Mutating a minibinder against a Brevundimonas HTH merR-type domain-containing protein

Target sequence: MSNPVIRRSEMLRLVGIGARQFDAMLHRDQLPWPKREASRGWAEFSTDDAFRLAITWALVGMGQGYDDATNLVRVNYELVSKRRGKVGEDLFFGVFLTRLKSEDEAVRTHLAVAAPWSELPCEMARLRDLVSSGEPIIAHTFVNATETMRDLLANADREGLVDRSLKTLARKVGAL

Starting binder: KLLDEKNGISIFVQYDVGDPADPDFTEESKEKMEKAIRVLEEMGAQFYVQRGKIYINIRNFKEVEEFLERV

All structures and binding effects here are computed, and only experiments could confirm them.

The parent, meaning the best design so far, is initially the starting binder. Its Asp4 makes no steady contact, Tyr15 rests on target Ala106 and Val107, and Gln50 hydrogen-bonds to target Asp67, Asn71, Arg74 and the backbone of Arg28 and Asp29. Does D4K/Y15R/Q50I enhance predicted binding?

No, it reduces it greatly, leaving no reliable pose. Isoleucine cannot make glutamine's side-chain hydrogen bonds, though Arg15 or Lys4 could share the blame.

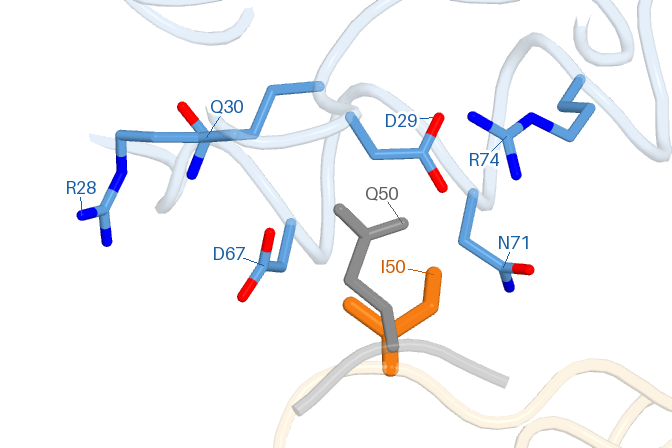
Q50I near target Arg28, Asp67, Asn71 and Arg74, with the old side chain gray, the new one orange and target residues blue. These views use one predicted model apiece and draw its polar contacts as dashes; the text follows the consensus of the predictions, so the two can differ.

Binder Glu5 has no steady partner, while Phe12 lies against target Asn71, Leu72, Val75 and His110. If the parent acquires E5M/F12G, which way does predicted binding move?

Downward. Met5 finds no partner either, and Gly12 keeps only the backbone bond to His110. Removing the ring probably leaves a hydrophobic site empty.

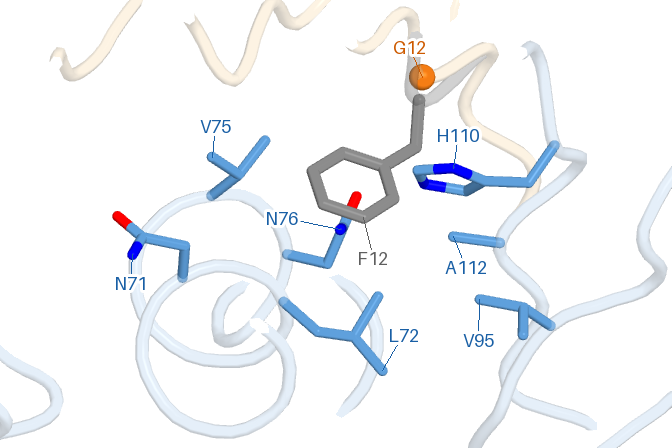
F12G among target Asn71, Leu72, Val75 and His110.

Binder Ile9 touches target Leu127, Phe12 sits by target Leu72 and Val75, and Arg51 forms a salt bridge with target Asp67 and bonds to Arg28's backbone. Does I9Y/F12Q/R51K do anything to predicted binding?

Yes, it weakens it sharply, and no convincing complex forms. A polar amide may suit Phe12's greasy site poorly, but no mutation is isolated.

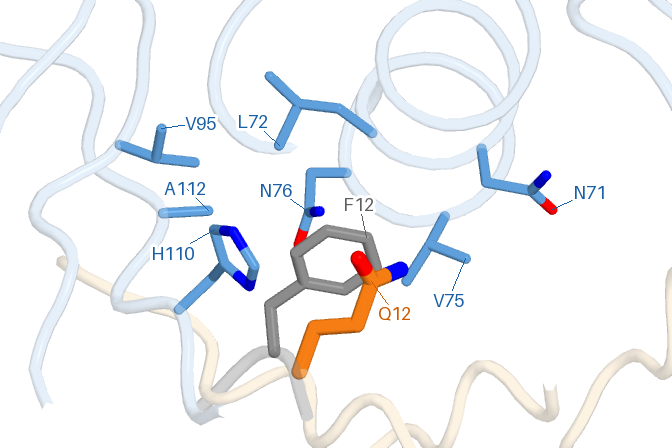
F12Q beside target Leu72, Val75 and His110.

Binder Ser10 hydrogen-bonds to target Asn76 and touches Leu79, while binder Leu68 meets target Leu100 and Val107. Can you tell whether S10L/L68F improves predicted affinity?

No, affinity drops. Phe68 additionally reaches target Ser102, but Leu10 merely leans on Asn76 and Leu79, and binder Gly8 loses its backbone bond to target Ala114. The missing serine hydroxyl is a plausible cause.

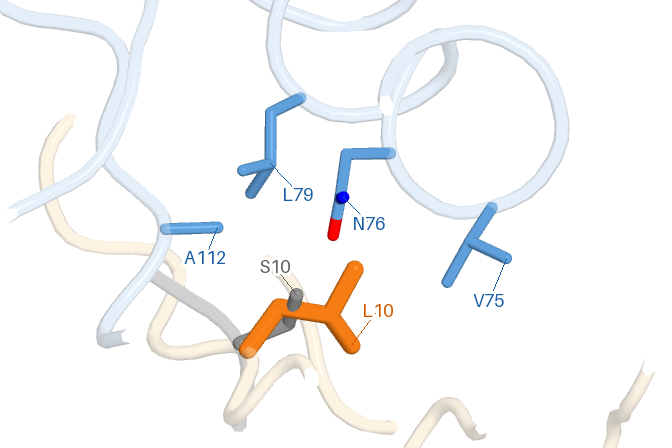
S10L beside target Asn76 and Leu79.

Binder Ile9 rests on target Leu127, and Phe12 on target Asn71, Leu72, Val75 and His110. Does the I9K/F12L mutant enhance predicted binding?

No, it reduces it. Lys9 gains a salt bridge to target Glu123 but leaves Leu127 and approaches the like-charged Arg126. Leu12 keeps its side chain against only Leu72 and Val75, suggesting that hydrophobicity without a ring's breadth is insufficient.

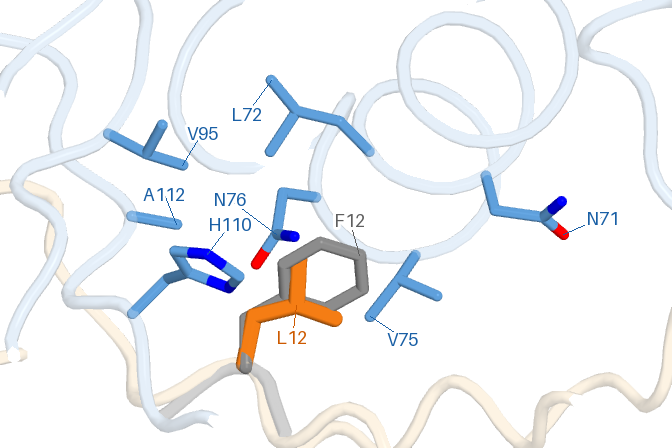
F12L among target Asn71, Leu72, Val75 and His110.

Binder Gly8 pairs with target Ala114's backbone, while Gln50 and Arg51 engage the polar patch around target Arg28 and Asp67. Where would G8F/Q50S/R51N send predicted binding?

Downward, most likely. Phe8 keeps the pairing and adds contact with target Arg83, but Ser50 bonds only to target Asn71, and Asn51 trades the salt bridge for a hydrogen bond. The shorter side chains seem unable to sustain the network.

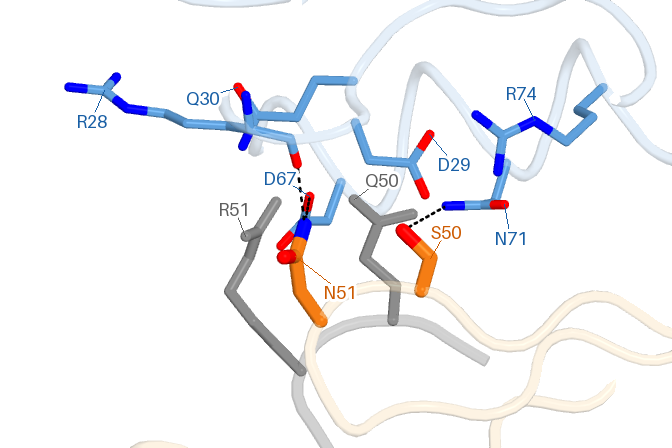
Q50S/R51N facing target Arg28, Asp67, Asn71 and Arg74.

Binder Ile11 touches target Leu111, Gln14 lies against target His110, and Asp16 pairs with target Ala106's backbone. Does I11V/Q14F/D16A affect predicted binding at all?

Yes, it weakens it. Val11 and Ala16 preserve those contacts, but Phe14 lies against target Arg108 instead of His110. That shift may matter, as may the loss of binder Gln50's bond to target Asp67.

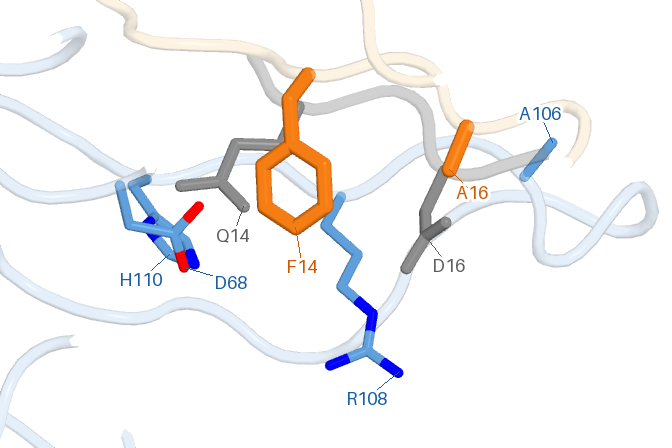
Q14F/D16A near target Ala106, Arg108 and His110.

Binder Leu3 touches target Leu130, Phe61 meets target Leu111, Leu130 and Val131, and Gln50 bonds to target Asp67 and its neighbors. Does L3E/Q50E/F61D improve predicted affinity?

No, affinity plunges, with no dependable pose. Each mutation introduces a negative charge, either against hydrophobic surface or beside Asp67, so any could be responsible.

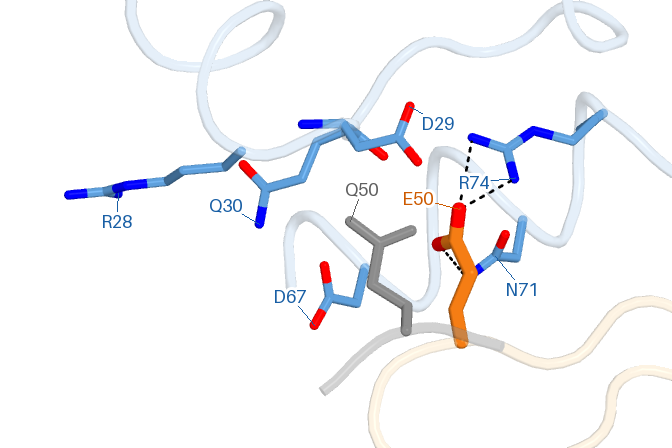
Q50E near target Asp29, Asp67 and Arg74.

Binder Ser10 bonds to target Asn76, Gln14 touches target His110, and Gln46 grazes target Arg74 and Val75. Does S10I/Q14N/Q46E enhance predicted binding?

No, it reduces it. Ile10 loses the Asn76 bond, Asn14 no longer reaches His110, and Glu46 has no steady partner. As with Leu10, the binder's Gly8 comes unpaired from target Ala114, hinting that bulk at position 10 disturbs the strand.

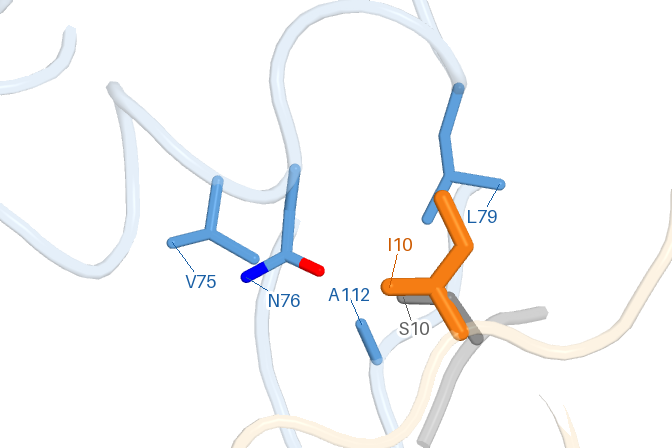
S10I beside target Asn76 and Leu79.

Binder Ile9 contacts target Leu127, and Tyr48 lies on target Arg74 and Val75. Given I9Y/Y48F, which direction does predicted binding take?

Probably neither; it stays about flat. Tyr9 adds target Leu130 and Phe48 adds target Pro34, while contacts elsewhere slip, including binder Gln50's bond to target Asp67. Tyr9 is evidently tolerable here, which shifts suspicion in I9Y/F12Q/R51K toward the other mutations.

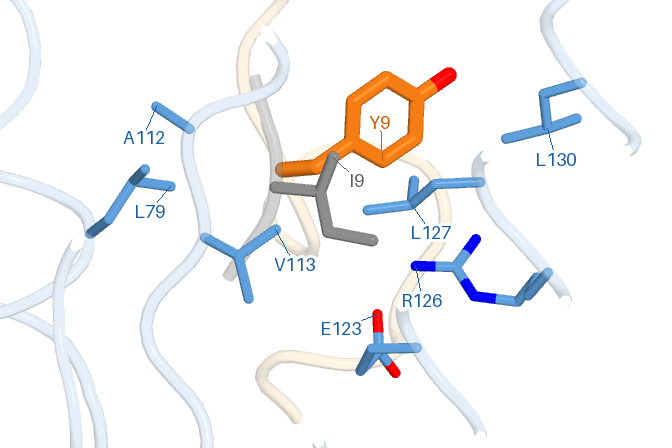
I9Y near target Leu127 and Leu130.

Binder Lys1 has no steady contact, Gly8 pairs with target Ala114, and Arg51 bridges to target Asp67. Does K1S/G8S/R51F do anything to predicted binding?

Yes, it weakens it severely, leaving the pose unresolved. Position 8 has already held a much larger residue without losing the pose, so the likelier cause is Phe51, which offers Asp67 neither charge nor hydrogen bond.

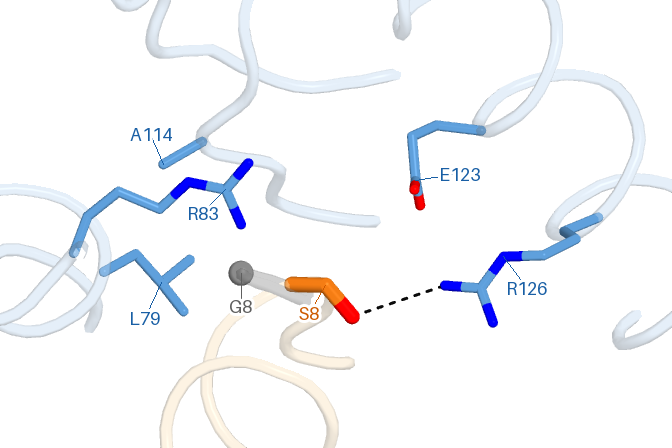
G8S near target Leu79, Arg83 and Ala114.

Binder Phe12 covers target Leu72 and Val75, Arg51 pairs with target Asp67, and Tyr55 hydrogen-bonds to target Asp68. Would F12M/R51F/Y55F improve predicted affinity?

No, affinity falls steeply, and the binder has no trustworthy placement. Both aspartates lose polar partners while position 12 loses its ring, and these costs cannot be separated.

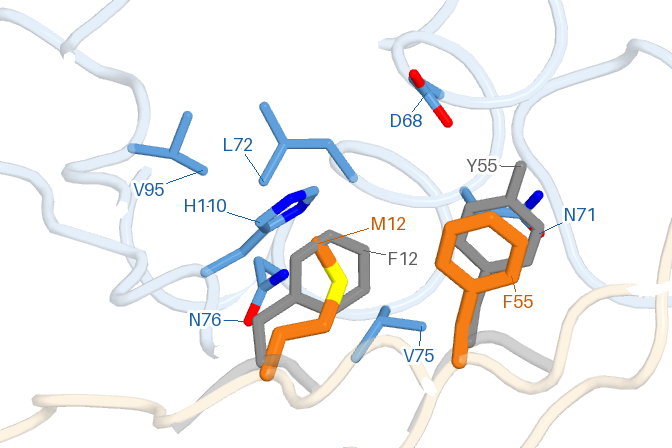
F12M/Y55F near target Asp68, Asn71, Leu72 and Val75.

Binder Asp16 holds target Ala106 through its backbone, and binder Phe67 makes no steady target contact. Does D16L/F67Y enhance predicted binding?

No, it reduces it greatly, and no credible pose emerges. The contacts do not explain this; a disturbance of the binder's own fold is one possibility.

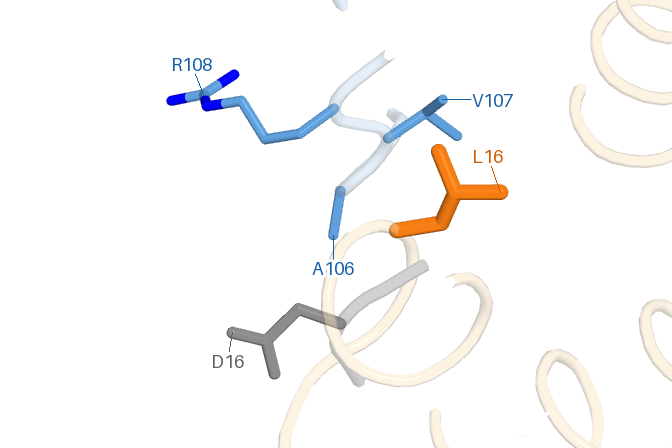
D16L overlaid on the parent's pose, beside target Ala106, Val107 and Arg108.

Binder Asp16 pairs with target Ala106, and Phe61 nestles against target Leu111, Leu130 and Val131. If the parent takes on D16I/F61P, where does predicted binding go?

Probably nowhere. Ile16 keeps the backbone bond and adds side-chain contact with Ala106 and target Arg108, while Pro61 only brushes Leu130. Gain may offset loss, or Phe61 may matter less than its contacts suggest.

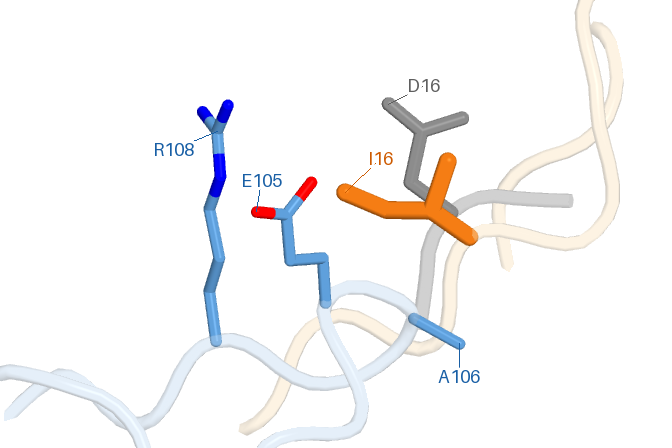
D16I beside target Ala106 and Arg108.

Binder Lys6 makes a backbone hydrogen bond to target Arg83, and Gln14 pairs with target Arg108's backbone while touching His110. Does K6N/Q14I change predicted binding at all?

Yes, it strengthens it, and this mutant becomes the parent. Asn6 has no steady contact, while Ile14 keeps both of glutamine's. Binder Phe12 gains further backbone bonding to His110 and Glu65 bonds to target Ser132, although Gly8 unpairs from target Ala114. Isoleucine favors strands and may steady this one while retaining the His110 contact that Phe14 and Asn14 lost, but Asn6 could also contribute.

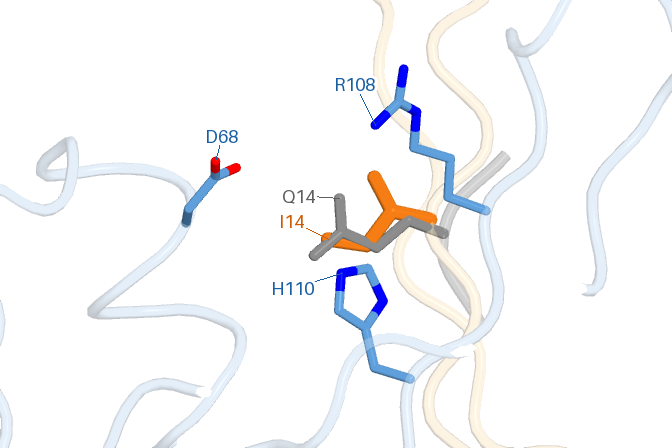
Q14I beside target Arg108 and His110.

In this parent, Gly8 only skims target Ala114 and its neighbors, Phe12 lies against target Asn71, Leu72, Val75 and His110, and Gln46 has no steady contact. Can you tell whether G8T/F12Y/Q46L improves predicted affinity?

Yes, affinity improves, and all three mutations carry forward. Tyr12 hydrogen-bonds to Leu72's backbone and reaches target Val95, giving up Asn71. Thr8 restores the Ala114 pairing, and Leu46 just brushes Val75. Binder Asn6 and Asn7 now bond to the backbone of target Arg84 and Glu78, respectively. An anchored ring and longer strand pairing probably both help.

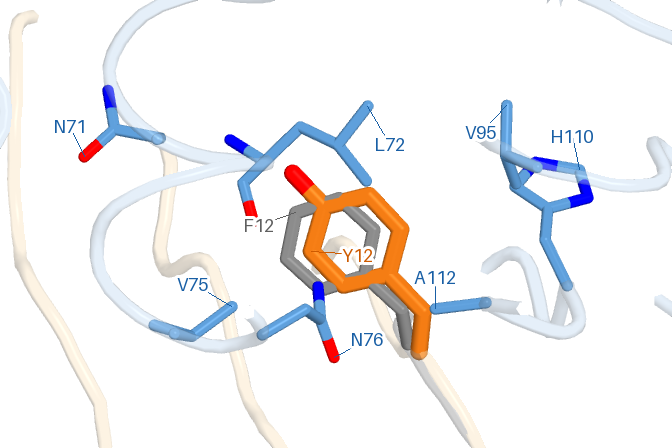
F12Y among target Leu72, Val75, Val95 and His110.

Binder Tyr12 bonds to target Leu72's backbone, Phe47 has no steady target contact, and Gln50 bonds to target Arg28, Asp29, Asn71 and Arg74. Does Y12F/F47S/Q50Y enhance predicted binding?

No, it reduces it drastically, with no reliable pose, so the parent stays. Earlier parents docked with Phe12, making the lost hydroxyl an unlikely sole cause. Tyr50 may crowd the polar patch, or Ser47 may weaken the binder's core.

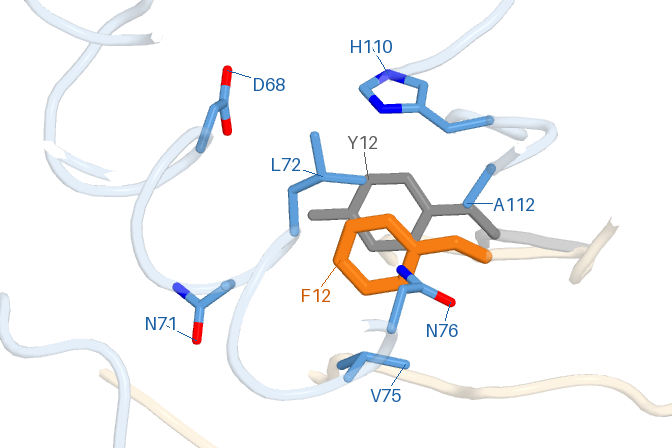
Y12F near target Leu72, Val75 and His110.

The best design overall is K6N/G8T/F12Y/Q14I/Q46L, with a confidently modelled interface and much better predicted binding than the starting binder.

Final binder: KLLDENNTISIYVIYDVGDPADPDFTEESKEKMEKAIRVLEEMGALFYVQRGKIYINIRNFKEVEEFLERV

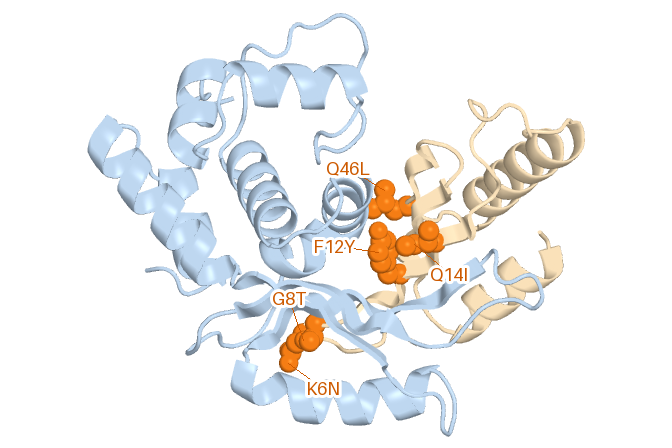
The final complex, with the target pale blue, the binder pale orange and side chains that differ from the start as orange spheres.

The predictions favor a binder strand whose positions 8, 10, 12, 14 and 16 pair with the target backbone from Ala114 to Ala106. Along it, they favor threonine at 8, a small hydroxyl at 10 for target Asn76, and isoleucine at 14 against target His110. Position 12 does best with an aromatic ring, particularly tyrosine, which can also bond to target Leu72's backbone.

The target's polar patch around Arg28, Asp67, Asp68, Asn71 and Arg74 appears to want the binder's Gln50, Arg51 and Tyr55, with their reach, charge and hydrogen bonds. Binder positions 9, 48 and 61 supply hydrophobic contact and seem more forgiving. The models discourage bulky aliphatic residues at 10, losing the ring at 12, replacing Gln50 or Arg51, and placing charges against the target's leucines. Because every mutant combines mutations, each single-position preference remains an inference.